Side-chain swaps in a nanobody modelled against a bacterial DUF2283 domain

The surface covered by the binder was built largely from strands of the target, a bacterial DUF2283 domain-containing protein, together with neighbouring loops and the edge of a helix. Acidic side chains lay there among nonpolar and basic ones. The binder was a nanobody of 121 residues. All structures and effects on binding described here were computed, and none was measured.

Target sequence: MNISYDKQADAMYIRFQEDKVEKTIKIQEGIIIDINSNGNLLGIELLDVSLKMPLESLSHIGFDFPIEKHKTLTSA

Starting nanobody sequence: QVQLVESGGGLVQPGGSLRLSCAASGITGSIRYMGWYRQAPGKQRELVARSSIDGSTRYADSVKGRFTISRDNDKSTVYLQMNSLKPEDTAVYYCNIVIRLRYGGLYKSSWGQGTQVTVSS

Residues were numbered sequentially along each chain, not by an antibody convention. Each variant was made from, and compared with, the best design so far, called the reference. The first reference was the starting nanobody, which engaged the target through all three binding loops, CDR1 to CDR3.

1. With Gly55 to Lys in CDR2 and Tyr103 to His in CDR3, predicted association was on par with the reference, which was retained. Gly55 had only grazed target Glu29, and lysine found no lasting partner. Histidine kept the tyrosine's hydrogen bonds to target Arg15 and Glu18 and packed against Arg15, suggesting that another polar ring could fill the same role.

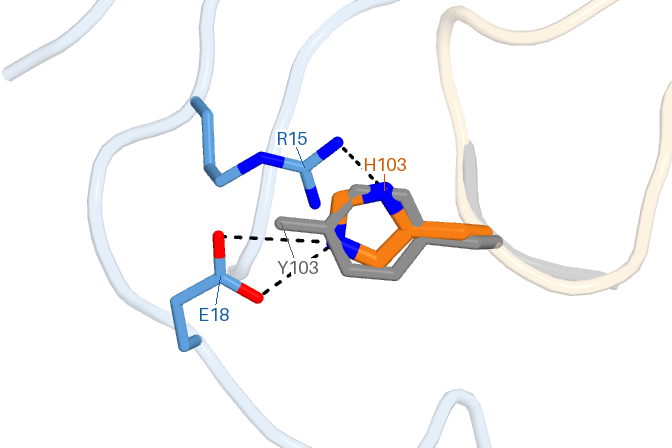
Binder Tyr103 to His beside target Arg15 and Glu18, with the old side chain gray, the new one orange and target residues blue. The close-ups each come from a single predicted structure, whose polar contacts are dashed; the text follows the consensus of the predictions, so the two can differ.

2. Set against the reference, Arg100 to Lys in CDR3 was computed to be worse. The arginine had formed salt bridges with target Asp34 and Glu45, whereas the variant could not be placed reliably on the target. Lysine preserved the charge, so the reach and broad hydrogen-bonding head of arginine probably mattered as well.

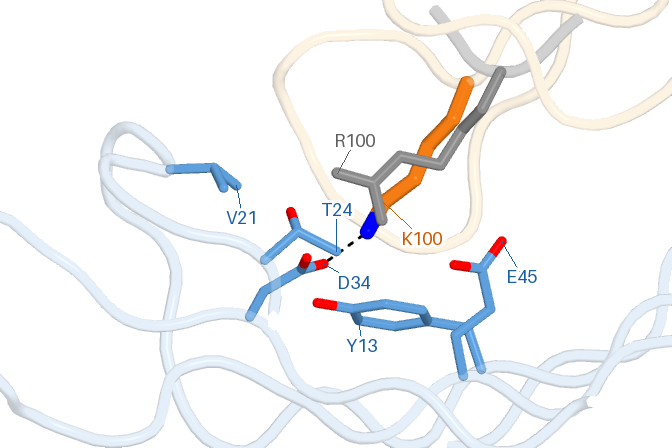
Binder Arg100 to Lys, with target Tyr13, Val21, Thr24, Asp34 and Glu45.

3. The predicted effect of Arg100 to His was unfavorable for binding. Again no dependable binding geometry emerged. Histidine is shorter and mostly uncharged at neutral pH, and was presumably ill suited to spanning target Asp34 and Glu45.

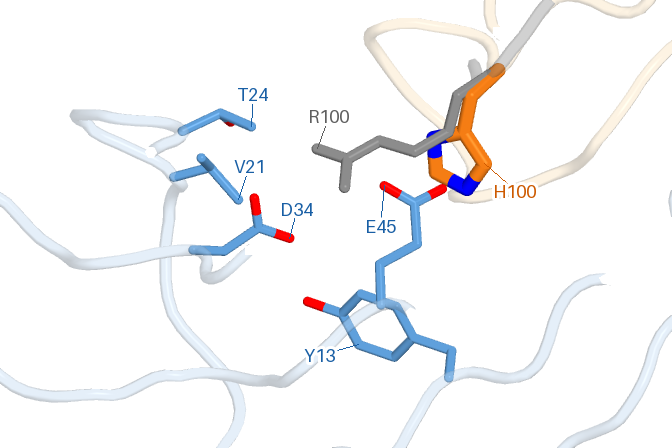
Binder Arg100 to His, laid onto the earlier design's pose, with target Tyr13, Val21, Thr24, Asp34 and Glu45.

4. Ser56 to Gly in CDR2 gave a binder expected to match the reference, and was not kept. The serine's hydrogen bond to target Asp48 disappeared, as did that of binder Ser52, while the glycine backbone bonded to target Glu29. The hydroxyl at position 56 thus appeared dispensable.

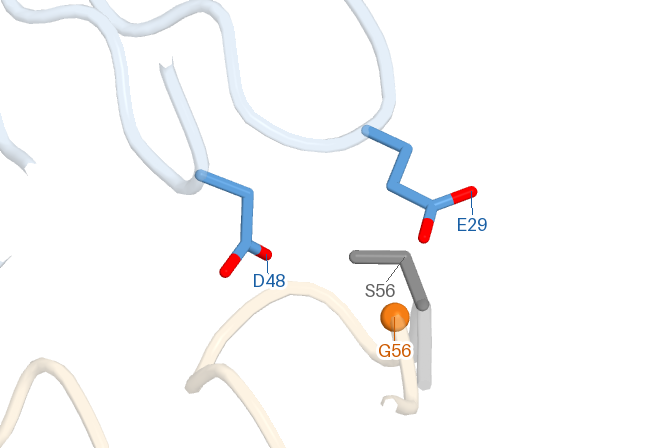
Binder Ser56 to Gly, with target Glu29 and Asp48.

5. Carrying Arg100 to Asn, the nanobody was predicted to bind worse than the reference. Its placement was too uncertain for new contacts to be read. A short, neutral amide could not reproduce the salt bridges to target Asp34 and Glu45, which plausibly accounted for the decline.

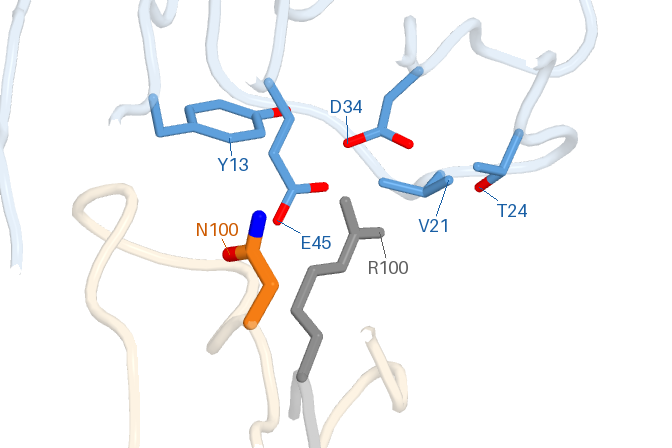
Binder Arg100 to Asn, with target Tyr13, Val21, Thr24, Asp34 and Glu45.

6. For Val98 to Ile in CDR3, modelled association was favored, and this variant became the reference. Both side chains packed against target Ala9, but the extra carbon of isoleucine may have filled the space more snugly. Binder Arg50 also exchanged its salt bridge with target Asp10 for a hydrogen bond to the backbone of target Gln8, so the gain need not have been purely local.

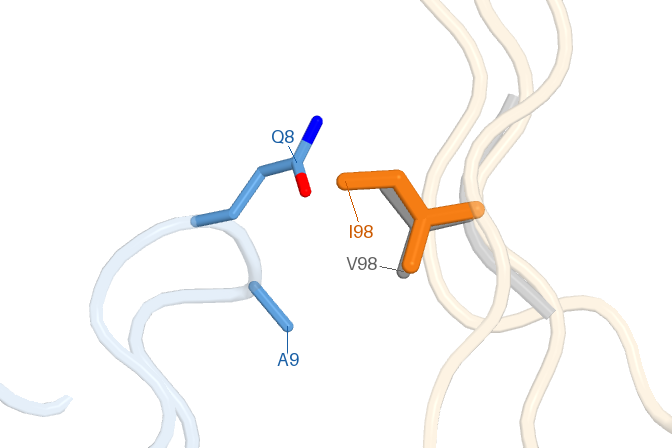
Binder Val98 to Ile, with target Gln8 and Ala9.

7. Ile53 to Trp in CDR2 came out worse than the reference in the calculation. Isoleucine had scarcely reached target Leu47, whereas the indole rested on target Lys26 and Ile32. Binder Asp54 gained a backbone hydrogen bond to Lys26 but approached the like charge of target Asp48, and binder Tyr103 lost its hold on target Arg15 and Glu18. The bulky ring seemed to buy local packing at the expense of the wider fit.

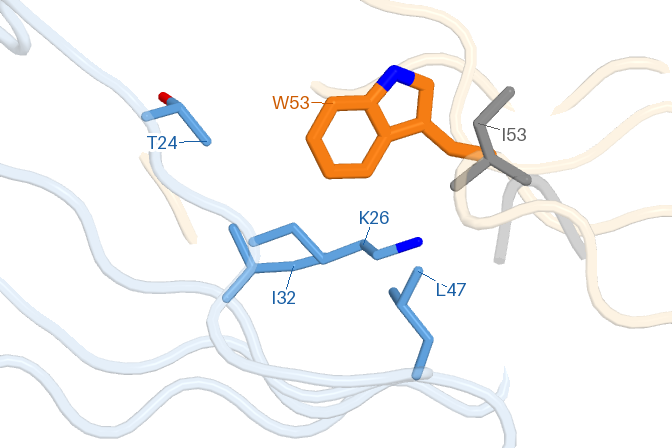
Binder Ile53 to Trp, with target Thr24, Lys26, Ile32 and Leu47.

8. The computed effect of Gly104 to Pro in CDR3 was favorable, and the swap was carried forward. Proline preserved the backbone hydrogen bond to target Arg15 and added packing against target Tyr13. Its ring offered a nonpolar face to the aromatic side chain and may also have stiffened the loop in a useful shape.

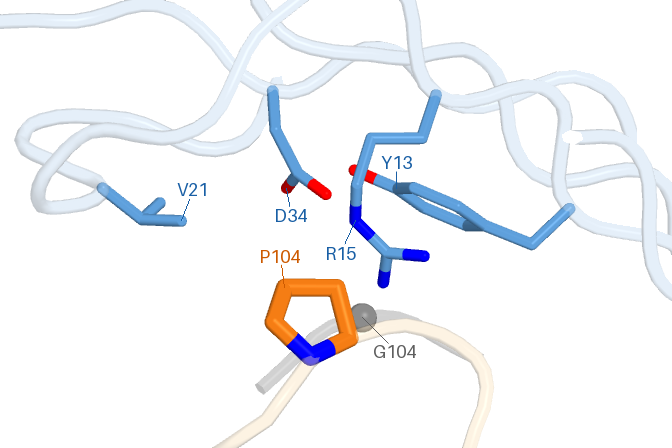
Binder Gly104 to Pro, with target Tyr13, Arg15, Val21 and Asp34.

9. Tyr33 to Lys in CDR1 was likely on par with the reference, according to the model, and was set aside. Tyrosine had packed on target Ala9 and Leu47 and hydrogen-bonded to the backbone of Ala9 and Asp48. Lysine kept the Ala9 bond and formed a salt bridge with Asp48, while binder Ser52 bonded to Asp48 and Pro104 reached target Val21. These gains apparently offset the lost aromatic packing.

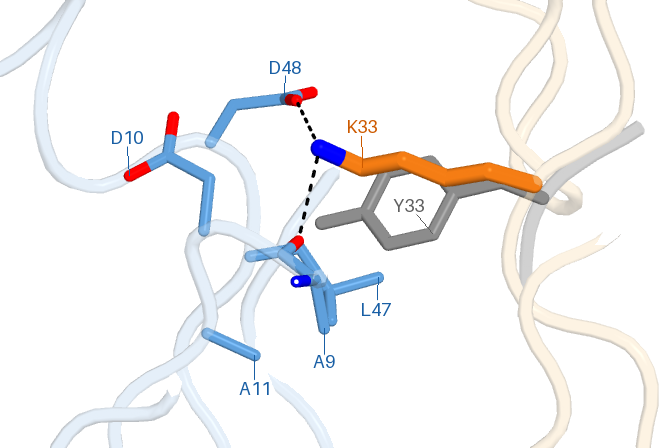
Binder Tyr33 to Lys, with target Ala9, Asp10, Ala11, Leu47 and Asp48.

10. With Gly105 to Gln in CDR3, the nanobody was predicted to bind far worse than the reference. Glycine had lain lightly against target Ser4, Tyr13 and Arg15. Glutamine packed on Tyr13, but binder Pro104 lost its own contact there and Tyr103 parted from target Glu18. The loop probably needed either the small size or the backbone freedom of glycine.

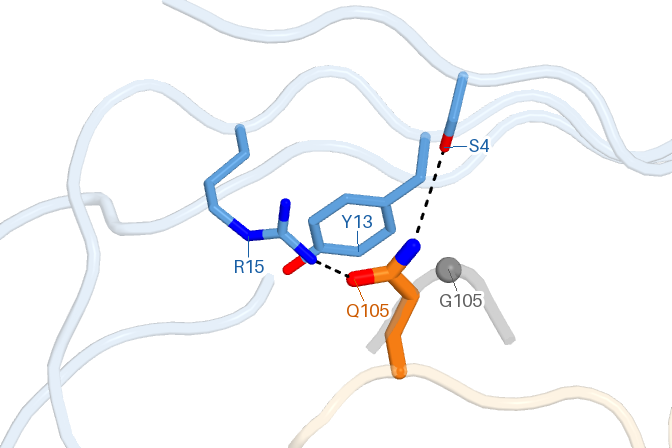
Binder Gly105 to Gln, with target Ser4, Tyr13 and Arg15.

11. For the binder combining Arg58 to Phe in CDR2 with Pro104 to Val, computed association was strongly disfavored. Phenylalanine packed on target Leu51 as arginine had, but removed a positive charge facing an acidic surface. Valine packed on target Tyr13 and Arg15 without the backbone hydrogen bond to Arg15, and binder Tyr103 stopped packing there. New polar contacts from binder Arg50 to target Asp10 and from Ser52 to target Asp48 did not compensate. Neither swap could be blamed individually.

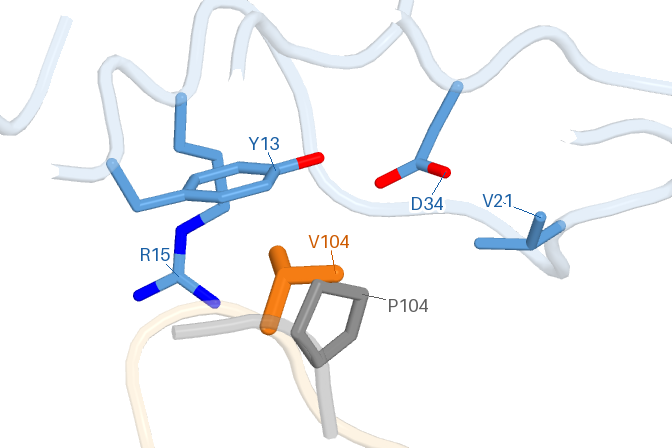
Binder Pro104 to Val, with target Tyr13, Arg15, Val21 and Asp34.

12. Ser52 to Asn with Ser56 to Leu, both in CDR2, was calculated to be better and became the reference. In the preceding reference, both serines had made only marginal contact. Asparagine hydrogen-bonded to target Glu29 and Asp48 and packed on the latter, while leucine lay against both and against target Leu51. Binder Arg32 gained packing on target Ile32, Asp54 a salt bridge with target Lys26, and Pro104 contact with target Val21, although Arg50 lost its salt bridge to Asp48. The longer side chains seemed to close a gap, but their separate contributions were unknown.

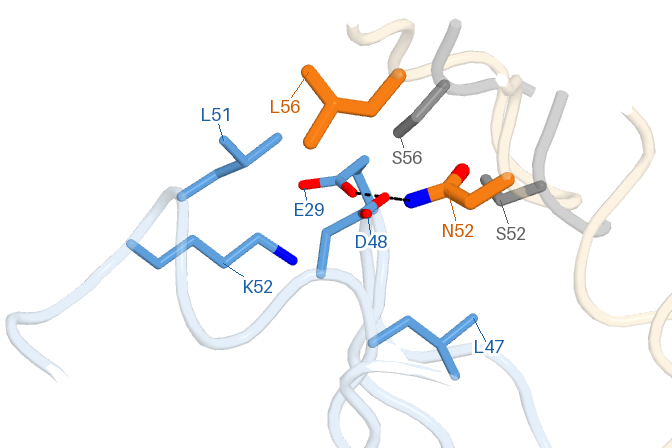
Binder Ser52 to Asn and Ser56 to Leu, with target Glu29, Leu47, Asp48, Leu51 and Lys52.

13. The modelled effect of Arg50 to Gln in CDR2 was highly unfavorable. Arginine had hydrogen-bonded to the backbone of target Gln8, whereas glutamine made no persistent contact. Binder Asn52 also lost its bond to target Glu29 and its packing on Asp48, and Arg32 left target Ile32. The long, positive side chain may therefore have steadied the surrounding interface.

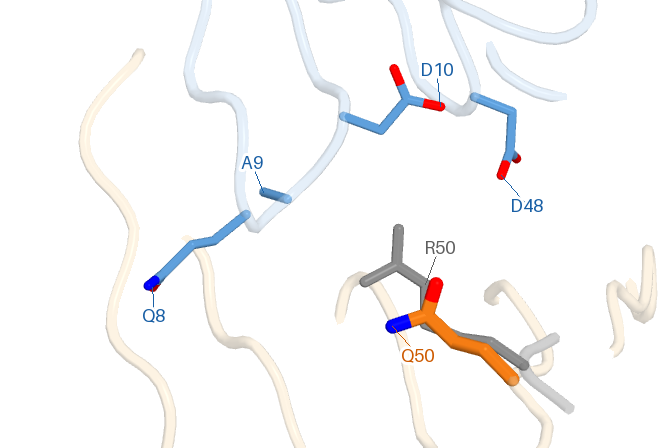
Binder Arg50 to Gln, with target Gln8, Ala9, Asp10 and Asp48.

14. Thr57 to Leu in CDR2 with Tyr103 to Arg gave a binder expected to equal the reference, which stood. Position 57 had no stable contact before or after. Tyrosine had bonded to and packed on target Arg15 and Glu18; arginine formed a salt bridge with Glu18 but brought its charge close to Arg15, effects that may have cancelled.

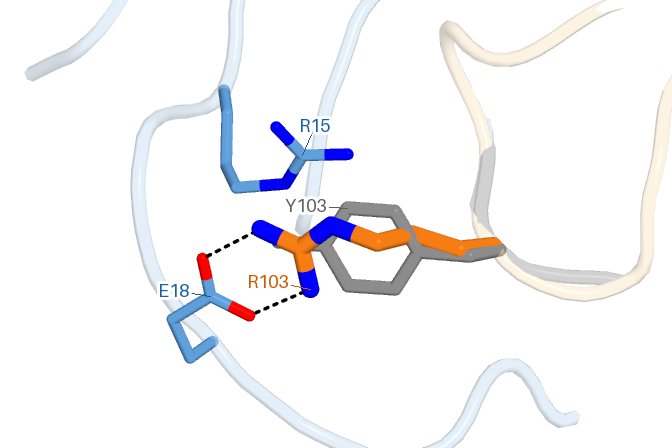
Binder Tyr103 to Arg, with target Arg15 and Glu18.

15. Carrying Tyr103 to Arg and Leu106 to Asp in CDR3, the nanobody was predicted to bind like the reference, and neither swap was kept. Arginine again met attraction from target Glu18 and repulsion from Arg15. Neither leucine nor aspartate at 106 engaged the target consistently, which probably explained why so different a side chain was tolerated.

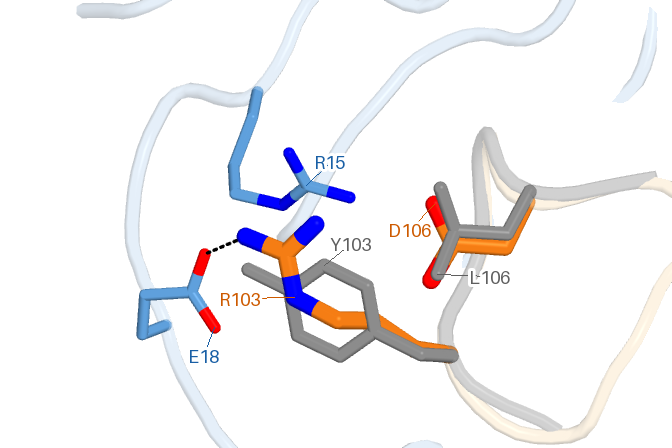
Binder Tyr103 to Arg and Leu106 to Asp, with target Arg15 and Glu18.

16. With Tyr103 to Arg and Lys108 to Gln in CDR3, computed association was level with the unchanged reference. Position 108 lacked a regular partner in either form, and arginine paired with target Glu18 beside Arg15 as before. Binder Asn52 ceased to pack on target Asp48, without evident cost.

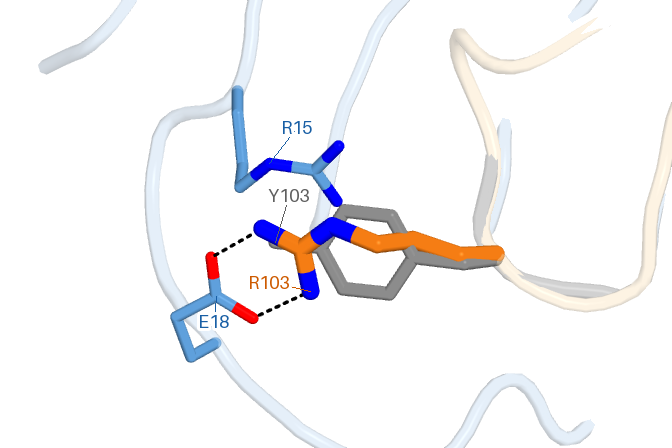
Binder Tyr103 to Arg, with target Arg15 and Glu18.

17. Tyr103 to Arg alone was calculated to be equivalent to the reference, so tyrosine was retained. The salt bridge to target Glu18 and the like-charge approach to Arg15 recurred, as did the loss of binder Asn52 packing on target Asp48. Isolating the swap suggested that its earlier companions had been close to neutral too.

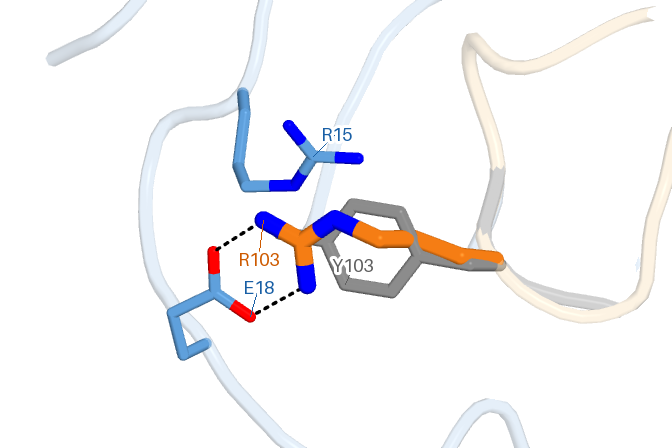
Binder Tyr103 to Arg as a single swap, with target Arg15 and Glu18.

18. Arg100 to Asn, now made in the improved reference, had a strongly unfavorable predicted effect. Asparagine hydrogen-bonded to target Glu45, but the salt bridges to Asp34 and Glu45 were gone. Binder Tyr103 also lost its bond to target Arg15, and Pro104 its packing on target Val21, consistent with arginine anchoring this part of CDR3.

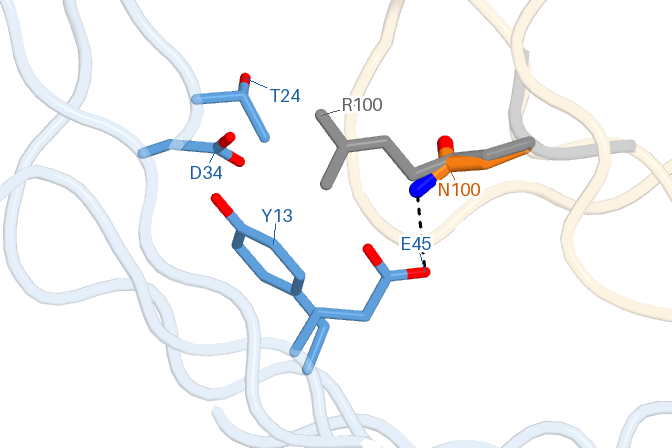
Binder Arg100 to Asn, with target Tyr13, Thr24, Asp34 and Glu45.

The best design overall was variant 12, which carried Ser52 to Asn, Ser56 to Leu, Val98 to Ile and Gly104 to Pro. It was predicted to bind far better than the starting nanobody, and its interface was modelled with confidence.

Final nanobody sequence: QVQLVESGGGLVQPGGSLRLSCAASGITGSIRYMGWYRQAPGKQRELVARSNIDGLTRYADSVKGRFTISRDNDKSTVYLQMNSLKPEDTAVYYCNIIIRLRYPGLYKSSWGQGTQVTVSS

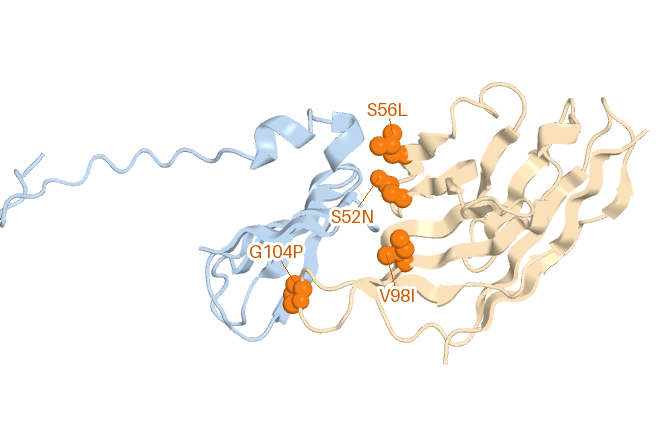
The whole final complex, with the target pale blue, the binder pale orange and side chains that differ from the start as orange spheres.

Against this target, the predictions favored arginine at binder position 100, spanning target Asp34 and Glu45, and at position 50, beside the target loop bearing Gln8. They also favored close packing by modest side chains: isoleucine at 98 on target Ala9, proline at 104 on target Tyr13, and asparagine at 52 together with leucine at 56 around target Glu29, Asp48 and Leu51. Binder Arg32 and Tyr107 contacted target Glu45 and Asp54 paired with target Lys26, though these were never varied. Position 33 accepted tyrosine or lysine, and position 103 tyrosine, histidine or arginine, all able to make polar contacts, while the swaps tried at 55, 57, 106 and 108 mattered little. The predictions argued against replacing Arg100, even with lysine, against glutamine at 50, against added bulk at 53 or 105, and against giving up Arg58 and Pro104 together.